Designing a minibinder for a Vibrio dephospho-CoA kinase/protein folding accessory domain-containing protein

Target sequence: MTLGLAHSEVVLADYDSDWKKEFERVKQELVAQTKVHTSRIQHIGSTAIEGLRAKPIIDIALGISVFSDLNPELELQLKAIGFLRLKVEMSDRVVFAKFTDDSYLIKTHYLHVMPFESDLWHDLMYFRNQLINSAELRSAYSKLKSQAASTNRHIDDYTDTKTEFVASVCQQRKQQCIR

Starting binder sequence: MIRIFIEDNVVEFRDDDGNTEIFRFRSEEEARRYVEEFIERYEDGDPVVVYLDGDPVVIVVEDPQ

Structure prediction before any mutation:
């Protein structure tokens, strides 16, 4: 299984069907350790999309009812299965990372903890599902990522380009939900 | 990577090149507060892992992409 990326490394790997199996393995650890219902644990990001080249890091969404549910007990439970909290300021989520070993040099998973069925939650599910169901979107996104990764662009330019594409796809969801 | 070890009233900074620096404080509380202030002001550079009594408690990295 192709999995893991060093800090600051930007490398794309061909889709690996074992990524789904690894997600399922970690999902079962999460359920066993935290008792969170399986519907609140989702495989997200590019590794959840069959046939799509991706950074070999598995992104997982964990939906909690309110942010205060991410209490010291839950953090200890996550740590018991190898998730260490990232010191990063985000208004809509808290992020944890899992590593190959206790050196913490190679990241293998990100756990994104957010309110269940928040706008962020729905955008993440919508983006994944749209790309799963559209070869055209997968091809466009794959070409975009390959072009951005192969140019002399700054890493921020690479990230900005992906963000614009993701936003354009998720804008369709927002238009569909206008009432 | 920078590793910061808090053990009692002692803080050790260790990098991957074998460099170390050791600071002694009057109490464990002062040692923990010093490290908390350091990581709050840490803007960029190598990733940082903080250990409390040998137990990793937080990692400082660039934002997930």

Every structure here, and every verdict on whether a mutation helps, harms or preserves binding, comes from computation rather than measurement.

1. What happens when the binder has glutamate in place of Asp55 and asparagine in place of Val60? The predicted effect is negative, so the starting design remains the parent sequence. Glu55 keeps the salt bridge to target Lys79, and Asn60 lies against target Lys87 as valine did. With both contacts preserved, the interface offers no clear explanation.

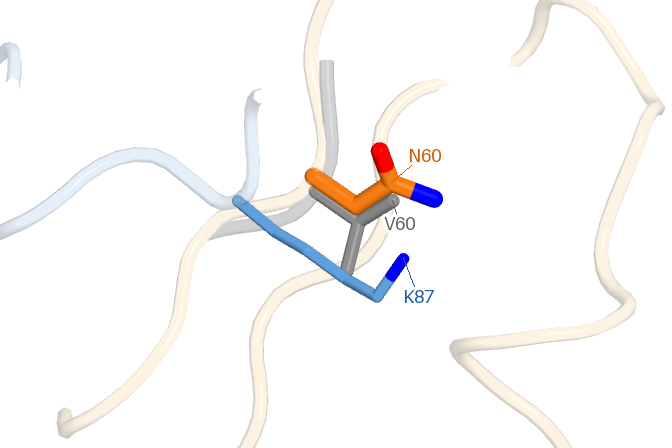
Asparagine in place of Val60 beside target Lys87, with the old side chain gray, the new one orange and the target blue. Only one of the repeated predictions is pictured each time, with dashes for its possible hydrogen bonds; the text counts only contacts that most of the models share.

2. How does the binder fare with leucine in place of Arg3? This mutation is expected to reduce affinity sharply, and no reliable bound structure emerges. Arg3, in the first strand, donates a hydrogen bond to the backbone of target Ser103. Leucine's side chain cannot, which may account for the loss.

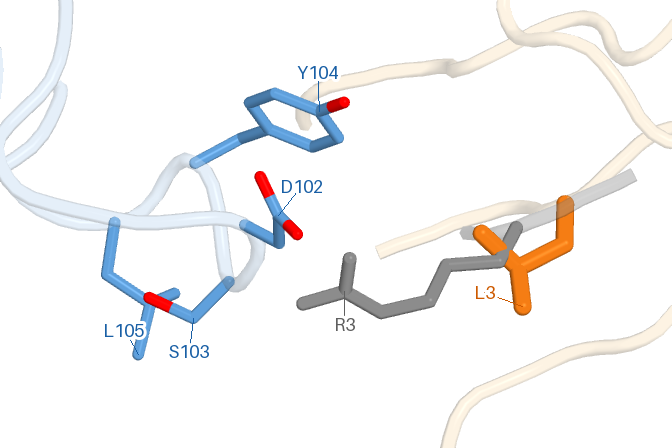
Leucine in place of Arg3, near target Asp102, Ser103, Tyr104 and Leu105.

3. What does glutamate in place of Ile59 do? It is predicted to be deleterious. In the binder's fifth strand, Ile59 pairs its backbone with target Arg85 and Lys87 and rests on Leu84, Leu86 and Phe99. Glutamate keeps the pairing and adds a salt bridge to target Lys107, but loses Leu84. Putting a charge on this hydrophobic patch probably costs more than the bridge returns.

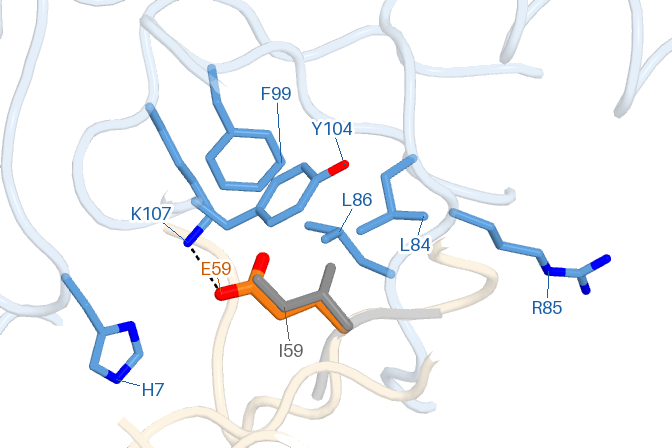
Glutamate in place of Ile59, with target Leu84, Leu86, Phe99 and Lys107.

4. What follows from tyrosine in place of Val49 and threonine in place of Val61? The predicted effect is strongly negative, and the binder's placement becomes uncertain. In the parent sequence, Val49 touches target Tyr104, and Val61 touches target His7 and Leu86. Added bulk at the first site or polarity at the second could be responsible.

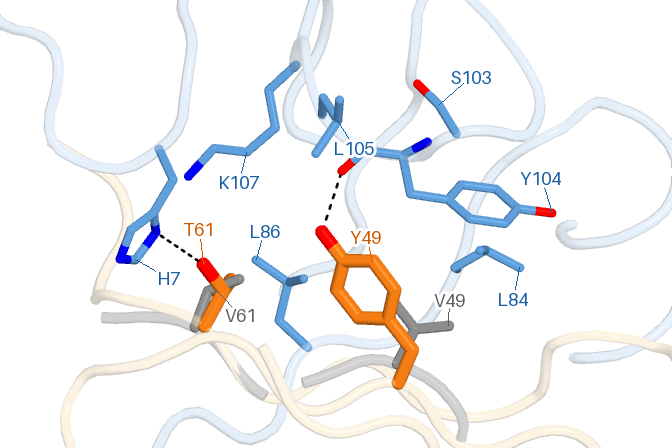
Tyrosine in place of Val49 and threonine in place of Val61, near target His7, Leu86 and Tyr104.

5. How does tyrosine in place of Met1 affect the binder? It is expected to reduce affinity greatly, leaving no trustworthy model of the complex. Met1 lies against target Tyr104 and Leu105, where a flexible chain may fit more easily than a rigid ring.

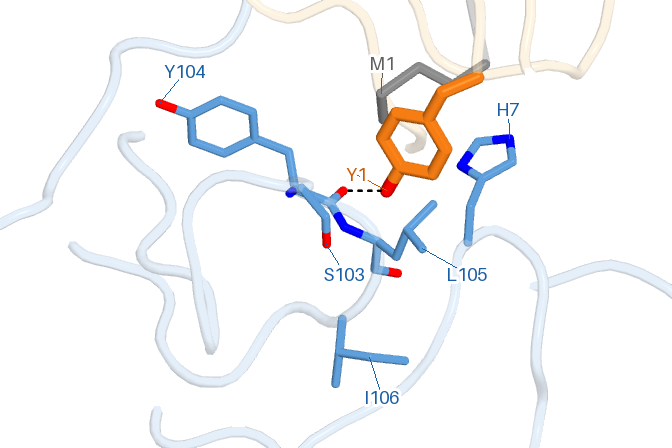
Tyrosine in place of Met1, near target His7, Tyr104 and Leu105.

6. And phenylalanine in place of Met1? This is predicted to be deleterious, though less so than tyrosine. The ring keeps target Tyr104 and Leu105 and reaches His7, but binder Val58 loses target Lys87. Both rings seem to fit less well than methionine, with tyrosine's hydroxyl perhaps an extra burden.

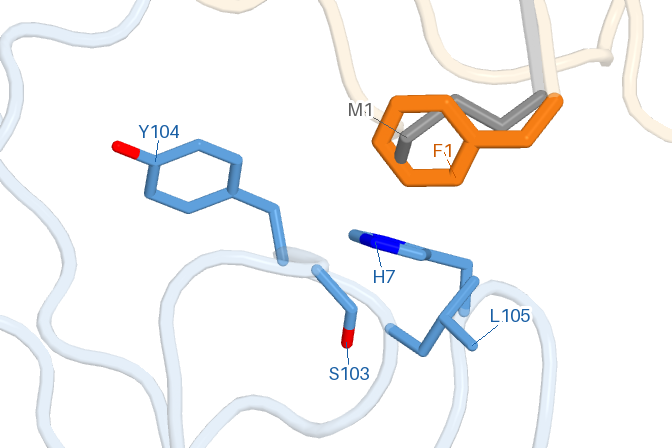
Phenylalanine in place of Met1, with target His7, Tyr104 and Leu105.

7. What comes of arginine in place of both Glu62 and Gln65? The pair is predicted to be neutral and is not retained. Glu62's hydrogen bonds to target Ser8 disappear, and Arg62 only grazes target Asp156. Arg65 settles against target Met90, whereas glutamine merely brushed its neighbors. Either the changes offset each other or these tail contacts matter little.

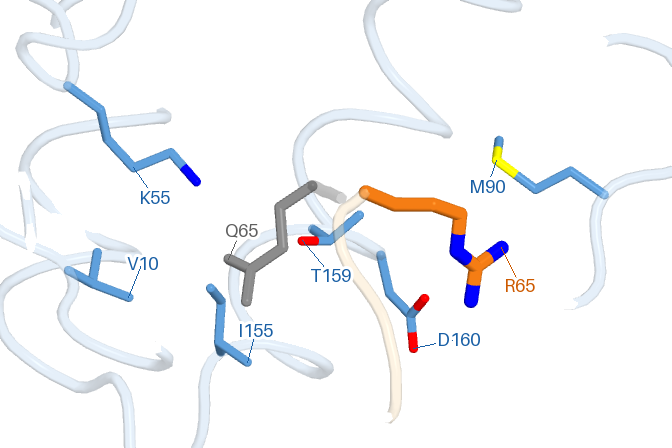
Arginine in place of Gln65, with target Lys55, Met90, Ile155 and Thr159.

8. How does a candidate with glutamine in place of Arg3 and tyrosine in place of Gln65 compare? Its predicted effect is strongly negative, with no dependable binding arrangement. Gln65 had little contact to lose, while glutamine at position 3 is shorter than arginine and may miss the backbone of target Ser103. That would fit the leucine result, although Tyr65 could also contribute.

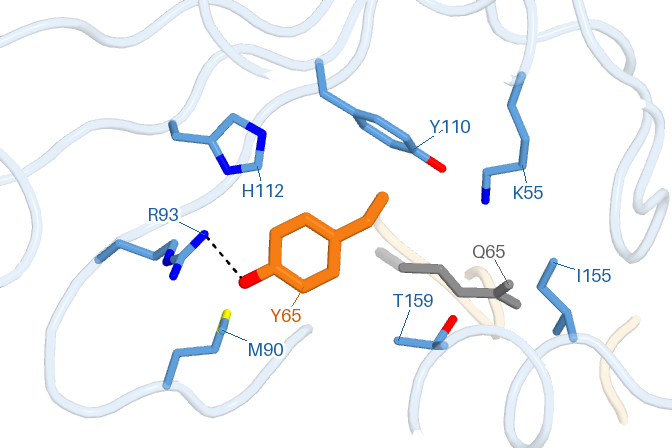
Tyrosine in place of Gln65, near target Lys55, Met90, Tyr110 and His112.

9. What about proline in place of Val57 and tyrosine in place of Val58? Together they are expected to reduce affinity severely, and the complex cannot be modelled with confidence. Val57 only skimmed target Lys79 and Leu84, while Val58 rested on target Lys87. Proline lacks a backbone NH and could distort the strand that pairs with the target, but this candidate alone cannot assign blame.

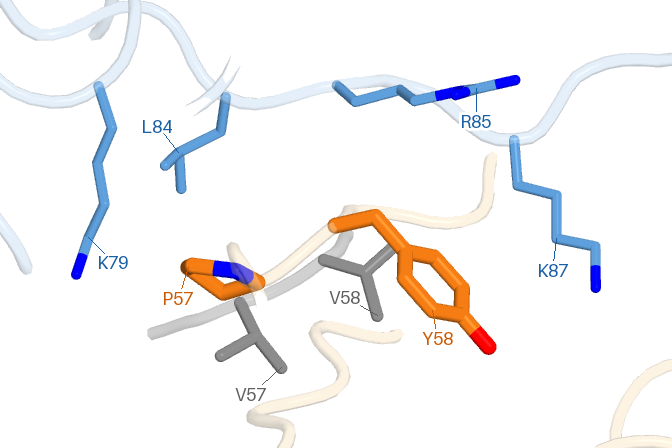
Proline in place of Val57 and tyrosine in place of Val58, near target Lys79, Leu84, Arg85 and Lys87.

10. What is the result of methionine in place of Tyr51? The mutation is predicted to be deleterious. Tyr51, in the fourth strand, sits against target Tyr104, which methionine hardly reaches. A broad aromatic face probably covers that ring better. Binder Glu62 also loses a hydrogen bond to target Ser8.

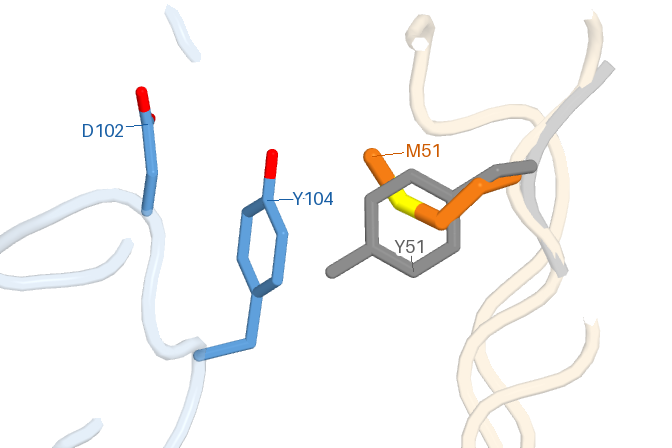
Methionine in place of Tyr51, with target Asp102 and Tyr104.

11. What does tyrosine in place of Val58 do on its own? The predicted effect is strongly positive, and this candidate becomes the parent sequence. Valine touched only target Lys87, whereas tyrosine also lies against Arg85. An aromatic ring suits these long, positively charged side chains, apparently enough to outweigh losses elsewhere, including binder Asp55's salt bridge to target Lys79. This points to proline as the likely problem in candidate 9.

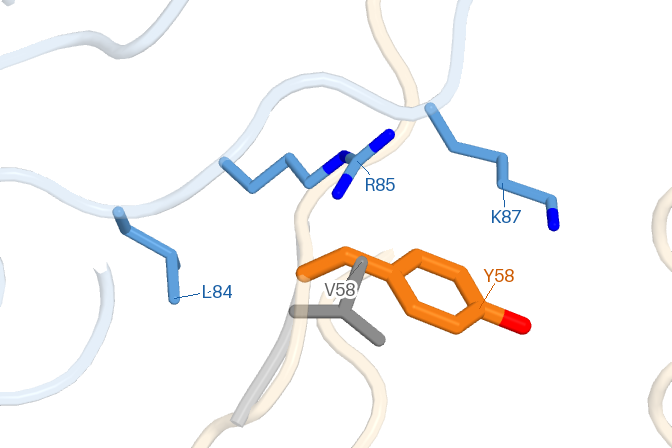
Tyrosine in place of Val58, with target Leu84, Arg85 and Lys87.

12. How does the binder respond to methionine in place of Pro56 and isoleucine in place of Tyr58? The pair is predicted to be highly deleterious, and no convincing complex forms in the model. Pro56 made a backbone hydrogen bond to target Lys79 and nestled against Leu84 and Tyr104. Losing its rigidity, losing the ring beside target Arg85 and Lys87, or both could explain the drop.

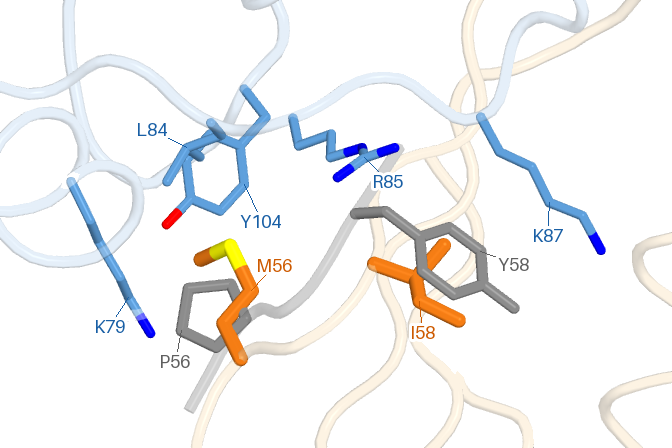
Methionine in place of Pro56 and isoleucine in place of Tyr58, near target Lys79, Arg85, Lys87 and Tyr104.

13. What happens with valine in place of Ile59? It is expected to reduce affinity. The backbone pairing persists, as do the contacts with target Leu84, Leu86 and Phe99, so no lost partner explains the result. Valine, one carbon smaller, may simply fill the patch less completely.

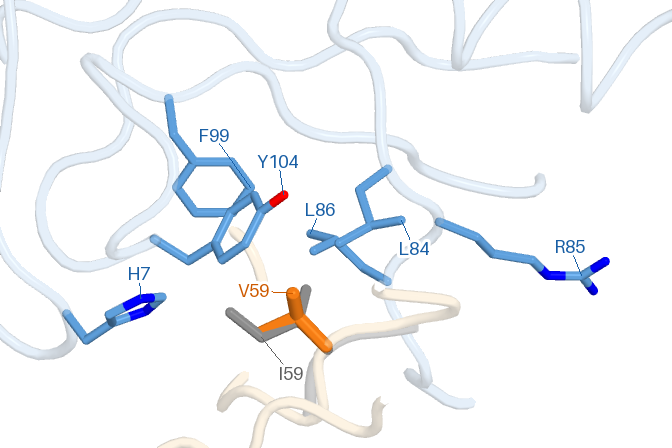
Valine in place of Ile59, with target Leu84, Leu86 and Phe99.

14. What do lysine in place of Arg41 and valine in place of Tyr58 bring? The predicted effect is negative, despite some new contacts at the binder's tail. Neither residue at helical position 41 touches the target steadily. Valine keeps target Lys87 but gives up Arg85, making it the likelier cause, in agreement with candidate 11.

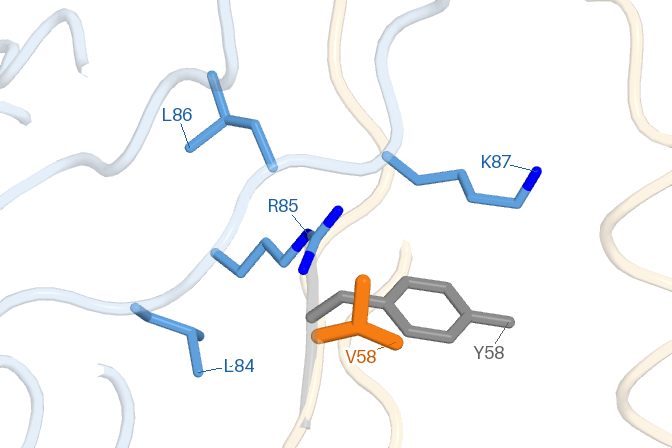
Valine in place of Tyr58, with target Arg85 and Lys87.

15. How does methionine in place of Ile59 with aspartate in place of Val61 turn out? The combination is predicted to be beneficial and becomes the parent sequence. Met59 keeps the backbone pairing and target Leu86 and Phe99, trading Leu84 for His7. In the following loop, Asp61 exchanges valine's contact with target Leu86 for a salt bridge to Lys107. Binder Asp63 also gains target His7 and a hydrogen bond to the Ser8 backbone. Unlike candidate 3, this arrangement reaches Lys107 while keeping position 59 hydrophobic, a plausible advantage, though neither mutation can be credited alone.

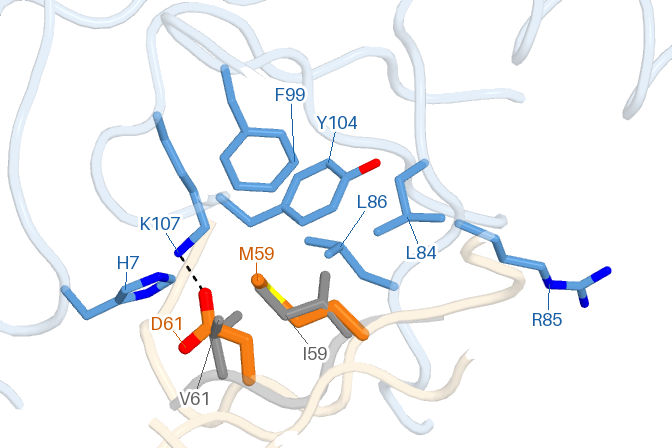
Methionine in place of Ile59 and aspartate in place of Val61, with target His7, Leu86, Phe99 and Lys107.

16. What changes with tryptophan in place of Asp55 and valine in place of Met59? The pair is expected to reduce affinity. Asp55 was only grazing target Lys79, and tryptophan finds no stable partner. Val59 keeps target Leu86 and Phe99 but falls short of His7, while binder Asp63 loses target His7, Ser8 and Lys107. Shortening residue 59 is a reasonable suspect, given candidate 13.

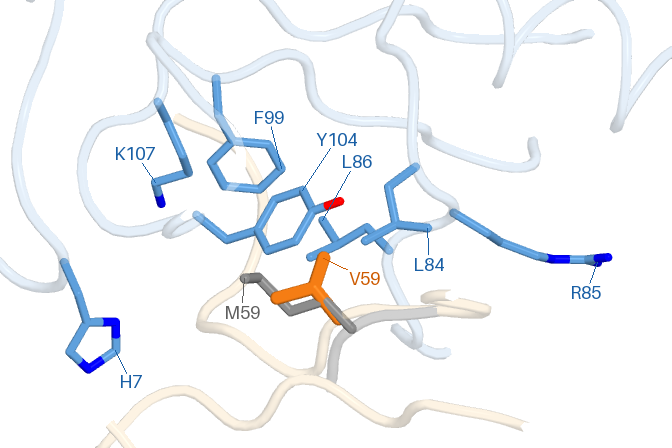
Valine in place of Met59, with target His7, Leu86 and Phe99.

17. What is the effect of tryptophan in place of Arg3? It is predicted to be deleterious. Tryptophan leans on target Leu105, but the hydrogen bond to the Ser103 backbone is gone, and binder Tyr51 loses target Tyr104. New hydrophobic contact does not seem to replace arginine's long polar reach.

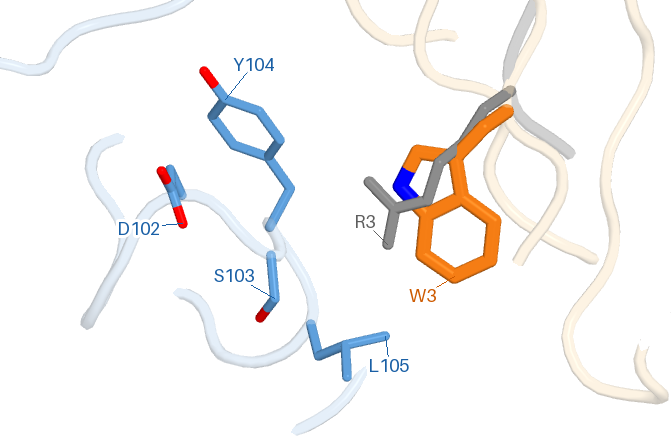
Tryptophan in place of Arg3, with target Ser103, Tyr104 and Leu105.

The best design is candidate 15, which carries Tyr58, Met59 and Asp61. It is predicted to bind far better than the starting design, and its interface is modelled with confidence.

Its sequence: MIRIFIEDNVVEFRDDDGNTEIFRFRSEEEARRYVEEFIERYEDGDPVVVYLDGDPVYMVDEDPQ

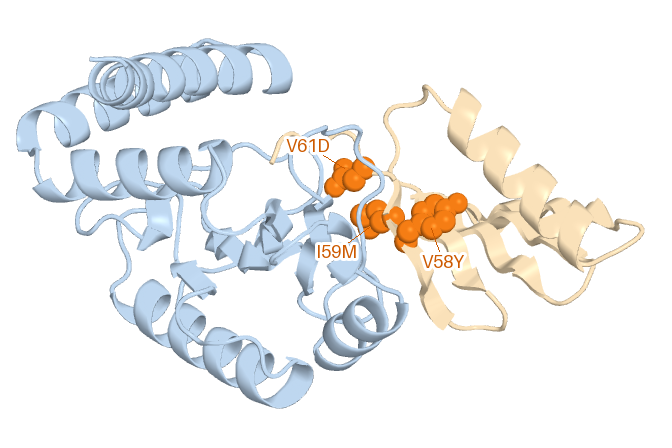
The whole final complex, with the target pale blue, the binder pale orange and the side chains that differ from the start as orange spheres.

The predictions favor a binder strand that pairs with the backbone of target Arg85 and Lys87. On that strand, they favor tyrosine at position 58 against those two side chains, and a sizeable hydrophobic residue at 59 over target Leu86 and Phe99. Methionine serves there when accompanied by Asp61, which joins Asp63 in salt bridges to target Lys107. Around target Tyr104, they favor keeping the binder's flexible Met1, compact Val49, aromatic Tyr51 and rigid Pro56, though Val49 and Pro56 were changed only alongside other residues. Arg3 is preferred for reaching the backbone of target Ser103.

The predictions argue against aromatic rings at position 1, replacing Arg3, shrinking Tyr58, putting valine or glutamate at 59, and probably proline at 57.